# Side-chain changes in a minibinder against a Pieris chitin-binding domain protein

The target, a chitin-binding type-4 domain-containing protein from Pieris: MLWQLAVAALVVSVCGHARVWSPPGRATAWRLGFKTPPDYDDTGLNCGGFARQHNKNKGRCGICGDAYDLPSPRPHELGGKFGPGTIVANFTSKQIINVAIEITAFHQGYWYLNLCPDAESQECFDRYPLELKNGGFYFFPHRDGNYTVQYRLPKISCDHCVLQWRYVAGNNWGHCSDGTEGMGCGTQETFGSCSDIRITPVEQKKFKFSRKSFGMFTVKRHHYN

The starting minibinder, 91 residues long: MDKEEFEQLKKAIKEGEMSAEDVIELLQRRFSRLLERGPTDEEMIKLFRQFYLIMRVLKKIGDKEALKELEEEFEKAQKEYGELMEKRRKQ

Predicted complex (target, then binder):
Amino acid sequence: MLWQLAVAALVVSVCGHARVWSPPGRATAWRLGFKTPPDYDDTGLNCGGFARQHNKNKGRCGICGDAYDLPSPRPHELGGKFGPGTIVANFTSKQIINVAIEITAFHQGYWYLNLCPDAESQECFDRYPLELKNGGFYFFPHRDGNYTVQYRLPKISCDHCVLQWRYVAGNNWGHCSDGTEGMGCGTQETFGSCSDIRITPVEQKKFKFSRKSFGMFTVKRHHYN
Amino acid sequence: MDKEEFEQLKKAIKEGEMSAEDVIELLQRRFSRLLERGPTDEEMIKLFRQFYLIMRVLKKIGDKEALKELEEEFEKAQKEYGELMEKRRKQ
Repeated sequence: MLWQLAVAALVVSVCGHARVWSPPGRATAWRLGFKTPPDYDDTGLNCGGFARQHNKNKGRCGICGDAYDLPSPRPHELGGKFGPGTIVANFTSKQIINVAIEITAFHQGYWYLNLCPDAESQECFDRYPLELKNGGFYFFPHRDGNYTVQYRLPKISCDHCVLQWRYVAGNNWGHCSDGTEGMGCGTQETFGSCSDIRITPVEQKKFKFSRKSFGMFTVKRHHYN
Repeated sequence: MDKEEFEQLKKAIKEGEMSAEDVIELLQRRFSRLLERGPTDEEMIKLFRQFYLIMRVLKKIGDKEALKELEEEFEKAQKEYGELMEKRRKQ
């Protein structure tokens, strides 16, 4: 009888799952006390699975990690089951933000973030990739666990922006674009998440008159911090 | 690294014909060549795939010290690439 429970526990071990804790994705925000619908499969936003993504949908994925062939709005899109549009974080234009990601089962690969300040669409996300604080657009994990990675927000303000996270796994062999074969080439499992954020403008301070008796005006900037 | 090269490298490591240090040096040389010509994100993805493959081999054979050294080199490589991209952005 105990071996049956042990077998069930071993079967619960799953591949290639990840989620965004901060700014929390639409599937994860409820765990942090936001009044959003519960999603108990918040690490499983994998485009409906490898076969559905690649065989049925020709590699395409919903913009927030849903299966592409689901009707719009998809469950994790605005207006979907898990997309009420609850703002989970406020940032300032050009801010360096901390993005917290958990990998529950590492499958190599890399992730990136995009921003959309307008109506969410992949075309909008493609226009605004986020750069890492330390440079580059892709982050390469090498283990399971939690990551905090710093990204630069662009010079954009919005009452409601959407932050797209996309993780491309790298554990399948495939045909590379240069004609060779390699691990991580060709079709890969993909994960997605969308977070609802606000970005306020940077405000510049004007000169203060408190020092003009020495012939100089001092300017305090208003927007830093 | 294609499939044939990977299988040859994996065999050489398992049979002791190539040390972990030799493999780490190989990856370091490949990274240095990419840095000299200014790699793209795509080229770095391909390089880091090679790191991942060797990490899996070292983990499977249980060489924990070599795995740790390769992980440290991976982190250094990601940092150095990021610094290059930052310099390019500032020009």

Binder helix 3 lay across the target's Y110, F140 and M183 and the loop holding Q108 and G109. Helix 4 ran from H142 toward E131 and R152, while helix 1 touched W173. Throughout, residues numbered above 100 are the target's and the rest are the binder's.

All structures and binding outcomes here were computed, not measured. Each trial was built on and compared with the working design, the best one up to that point.

## Aromatic contacts at W173 and F140

Trial 1 introduced F6W+F74Y. F6 had rested on W173, and F74 on F140 and H142. The pair was predicted to weaken binding and was dropped. Y74 kept its packing and added hydrogen bonds to the backbone of F140 and P141, but W6 only grazed W173, and binder R49 lost hold of G184 and C185. Those losses may have outweighed the new bonds.

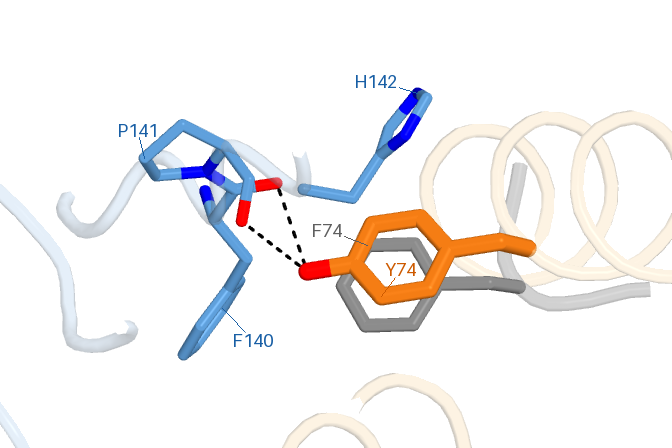
F74Y beside target F140, P141 and H142, with the old side chain gray, the new one orange and target residues blue. Throughout, dashed lines are the polar contacts of just the one model drawn; the discussion ignores those that don't recur across predictions.

Trial 2 made F6Y alone, again changing the ring against W173. Predicted binding was essentially unchanged, so F6 stayed. Tyrosine packed much as phenylalanine had. Binder K3 gained a backbone hydrogen bond to E181, while K46 lost its salt bridge to D178 and R49 let go of M183, perhaps an even trade.

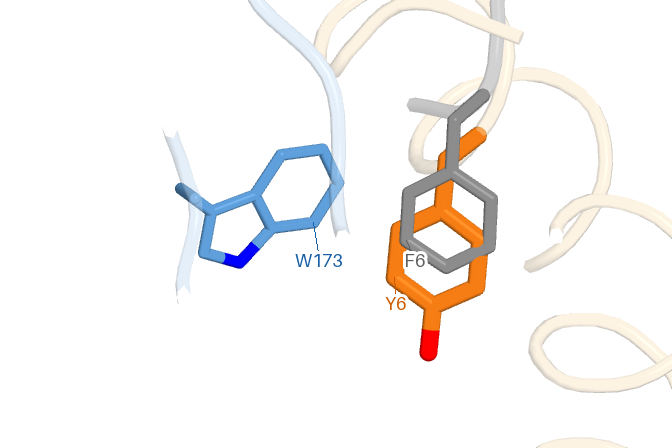
F6Y next to target W173.

Trial 3 combined F74W+E83N, replacing the ring on F140 and H142 and a glutamate whose backbone bonded to N134. The calculation showed no preference, and neither was kept. W74 packed on P141 and H142 and bonded to the F140 backbone, although the K46 salt bridge and binder Y52's contacts with G109 disappeared. N83 preserved the N134 bond, which needs no particular side chain.

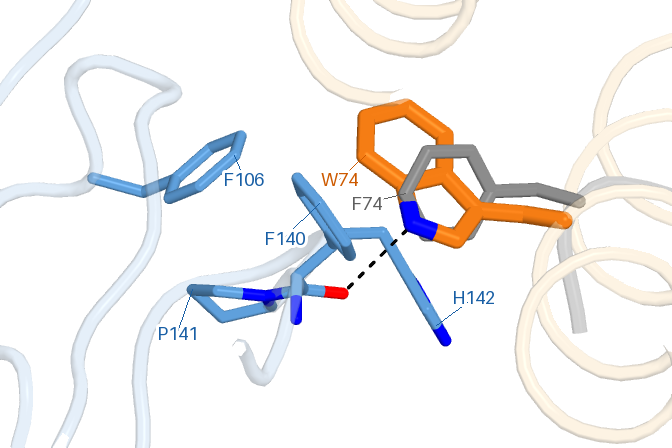
F74W among target F106, F140, P141 and H142.

## Helix 4 and the H142 region

In trial 4, the mutations were K79E+E86A. K79 had no lasting target contact, and E86 formed a salt bridge with R152. Together they were predicted to boost binding greatly, and both entered the working design. E79 still made no steady contact, A86 only brushed E131, N134 and G135, and binder F6 left W173. These contacts do not explain the gain. Removing an acid near E131 may have eased repulsion, but neither mutation was tested alone.

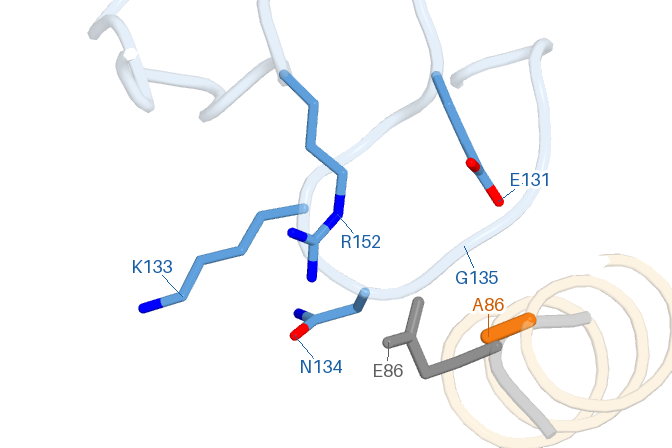
E86A near target E131, K133, N134, G135 and R152.

Trial 5 reversed a charge with E71R, where the glutamate had leaned on H142. This was expected to reduce affinity, and E71 remained. Arginine still touched H142, so the cause may be electrostatic, since the target's next residue, R143, is also positive.

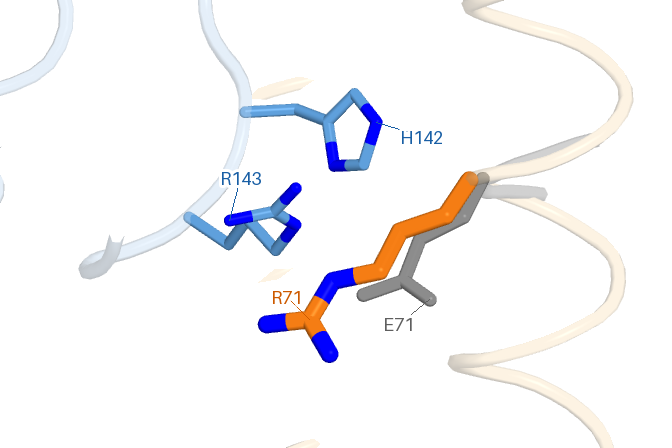
E71R with target H142 and R143.

Trial 6 paired D2A+Y52F. D2 had only skimmed E181, whereas Y52 packed against F106, Q108, G109, P141 and H142 and hydrogen-bonded to the backbone of G109 and P141. The calculation strongly disfavored the pair, which was discarded. A2 made no stable contact, and F52, lacking the hydroxyl, lost both G109 and P141. The binder shifted, with R49 leaving G184 and L53 leaving M183, though K46 gained a bond to T180. A bulky ring unable to satisfy nearby backbone groups may fit poorly here.

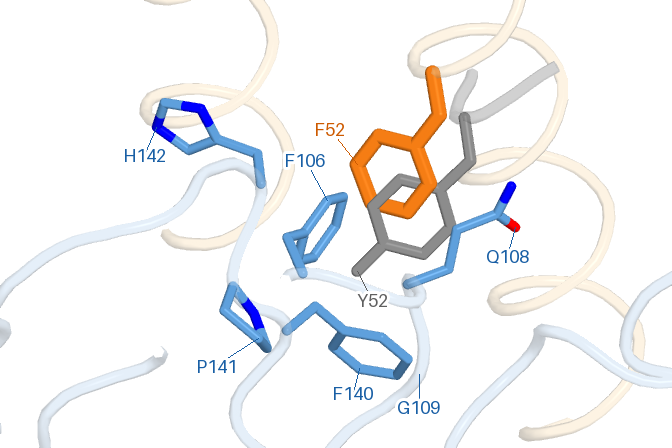
Y52F amid target F106, Q108, G109, F140, P141 and H142.

Trial 7 tested F74V+R89N, changing the ring on F140 and H142 and an arginine that packed on and salt-bridged to E131, close to the like-charged R152. The result was far inferior by the score and was set aside. V74 reached only H142, binder Q78 stopped packing on F140, and N89 offered E131 a hydrogen bond in place of the salt bridge. Thinner packing or lost charge could each account for this.

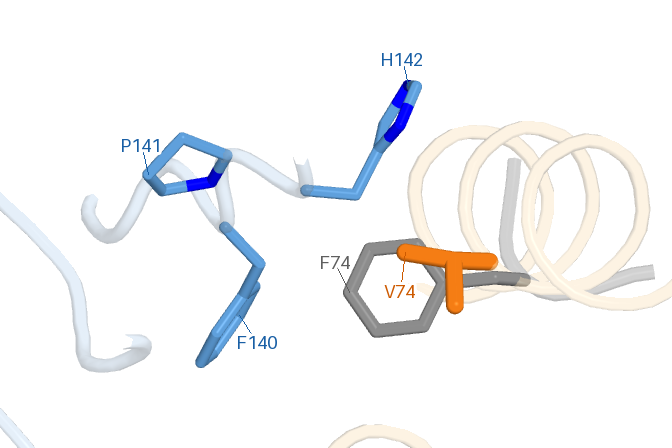
F74V facing target F140, P141 and H142.

## Helix 3 and the contact with E131

Trial 8 brought in I45M+R89K. I45 had nestled against Y110, Y138 and F140, and R89 had paired with E131. A large weakening of binding was predicted, so the working design stood. M45 touched the same rings, and K89 kept the salt bridge without arginine's packing, while binder L53 lost M183. Flexible methionine may suit this aromatic patch less well than branched isoleucine, though the contacts leave the cause open.

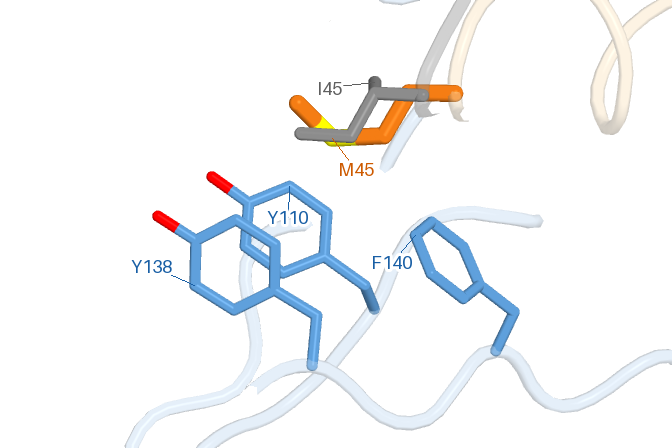
I45M against target Y110, Y138 and F140.

Trial 9 joined Y52G+R89K, removing the tyrosine lodged between the G109 and P141 loops and again altering E131's partner. Predicted affinity hardly moved, and neither was adopted. K89 held the salt bridge, but G52 made only a faint contact with Q108. The contacts cannot explain why so large a loss was tolerated. Possibly an empty site costs less than a ring without its hydroxyl. Lysine's acceptability here also casts suspicion on I45M in trial 8.

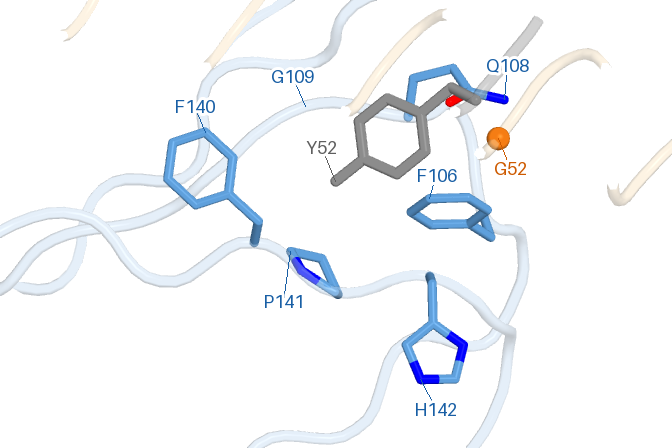
Y52G with target F106, Q108, G109, F140, P141 and H142.

Trial 10 isolated R89Q, making the residue paired with E131 neutral. It was predicted to diminish binding sharply and was rejected. Q89 found no steady partner, and binder Y52 stopped packing on P141. The salt bridge therefore seems to be worth more than any repulsion from R152.

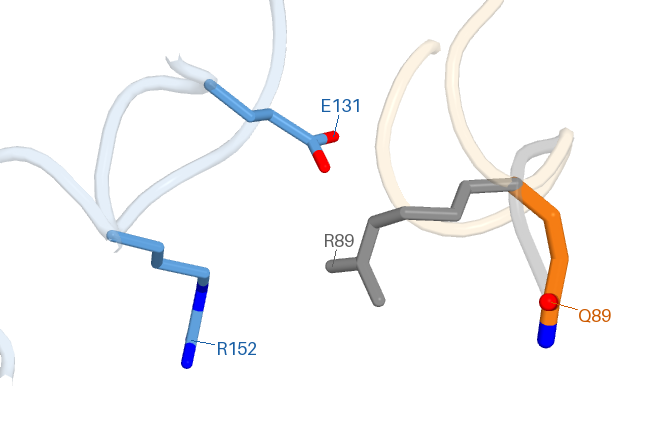
R89Q near target E131 and R152.

For trial 11, D2L+F48M changed the aspartate skimming E181 and a ring lying on F140. The variant was about level by the score and was not retained. L2 had no lasting contact and M48 still packed on F140, although binder L53 slipped off M183. Position 48 may need only a sizable hydrophobic group. The tolerated loss of D2 also points toward Y52F as the problem in trial 6.

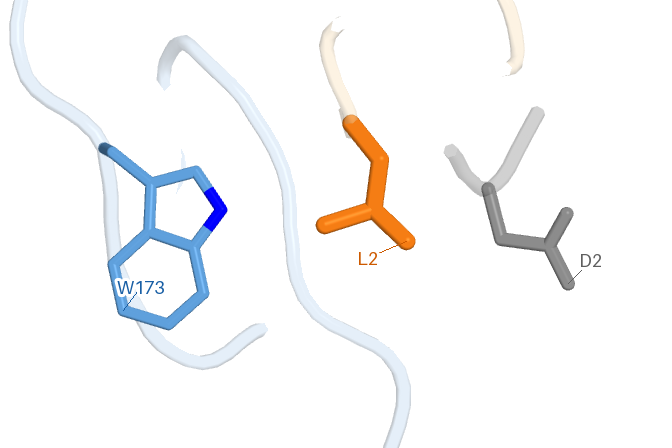
D2L near target W173, with the old binder laid onto the new pose.

Trial 12 made E42D+R89N, where E42 had hydrogen-bonded to S177 and R89 had bridged to E131. Affinity was expected to fall steeply, and both were dropped. The shorter D42 no longer held the target, and N89 again made just a hydrogen bond to E131. Every variant with a neutral residue at 89 had fared much worse, so the missing charge could suffice as an explanation.

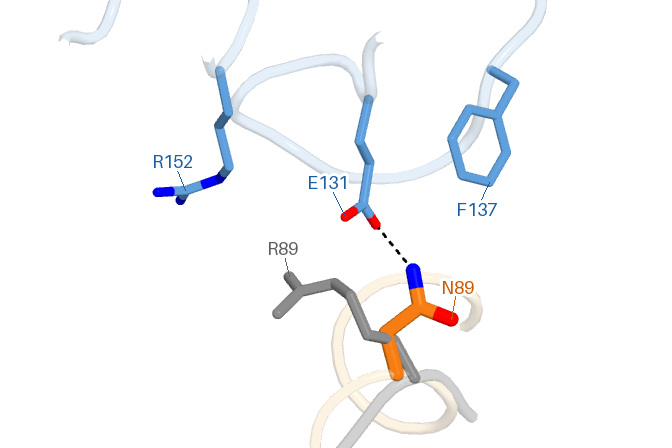
R89N with target E131, F137 and R152.

## From H142 to Q108 and M183

Trial 13 placed E71Y at the position leaning on H142. No real change in binding was predicted, and glutamate stayed. Y71 packed on H142, and binder F6 regained W173. This suggests that arginine's charge, more than the loss of the acid, was the trouble in trial 5.

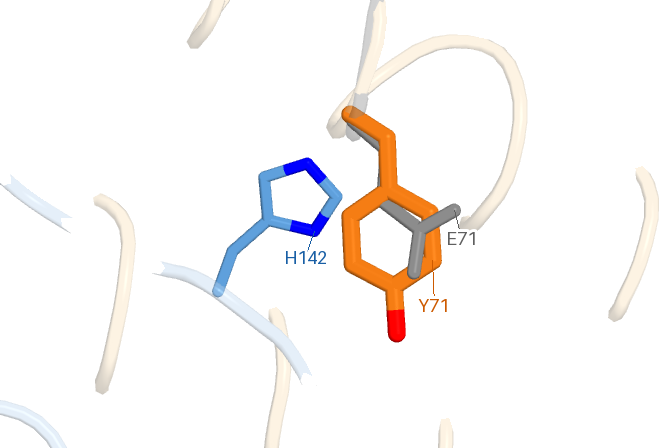
E71Y beside target H142.

Trial 14 combined F6Y+R56M. In the working design F6 had no steady contact, and R56 lightly touched Q108 and M183. The calculation favored the pair, and both were carried forward. Y6 packed on W173, while M56 merely brushed Q108. F6Y alone had been neutral, which hints at a benefit from removing an unpaired charge at 56. That test used an earlier design, however, so the credit remains uncertain.

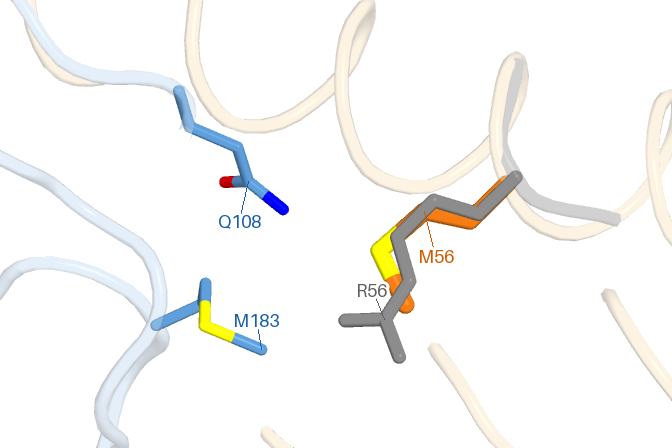
R56M near target Q108 and M183.

Trial 15 made R49H, replacing an arginine that bonded to the backbone of M183 and G184 and packed on G184. The mutation was predicted to strengthen binding and joined the working design. H49 packed against Q108, G109, G170, M183 and G184 and hydrogen-bonded to the G109 backbone. Binder E42 also settled closer against S177, and K46 against C176. A compact polar ring probably fits this glycine-rich surface more snugly than a long charged chain.

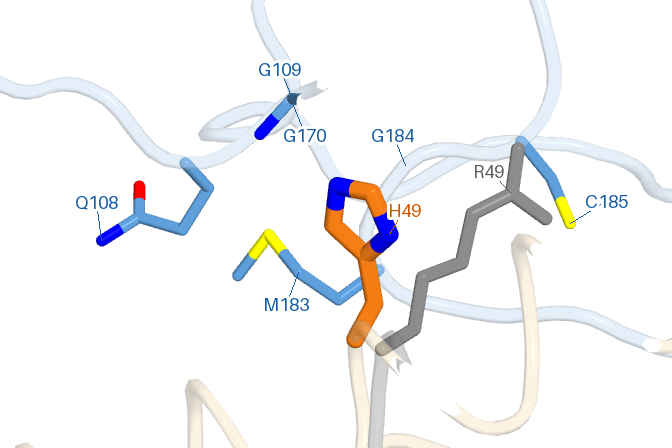
R49H among target Q108, G109, G170, M183, G184 and C185.

## The interface as a whole

The best design carried F6Y+R49H+R56M+K79E+E86A. It was far superior to the start by the score, and its interface was predicted with confidence.

Its sequence: MDKEEYEQLKKAIKEGEMSAEDVIELLQRRFSRLLERGPTDEEMIKLFHQFYLIMMVLKKIGDKEALKELEEEFEKAQEEYGELMAKRRKQ

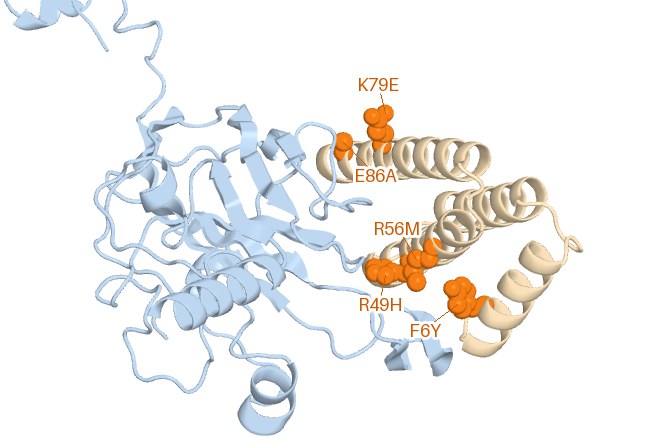
The final complex, with the target pale blue, the binder pale orange and side chains that differ from the start as orange spheres.

The predictions favor hydrophobic cover for the target's Y110 and F140, supplied by isoleucine at binder position 45, phenylalanine or methionine at 48, and a large ring at 74. They favor histidine at 49 against the glycine-rich surface, and a positive side chain at 89 to pair with E131. Y52 links the G109 and P141 loops, although a variant with glycine there was tolerated. E79 with A86, and Y6 with M56, were favored as pairs.

The clearest things to avoid are a neutral residue at 89 and arginine at 71. Phenylalanine at 52 and methionine at 45 are also suspect, though each was tried only alongside another mutation.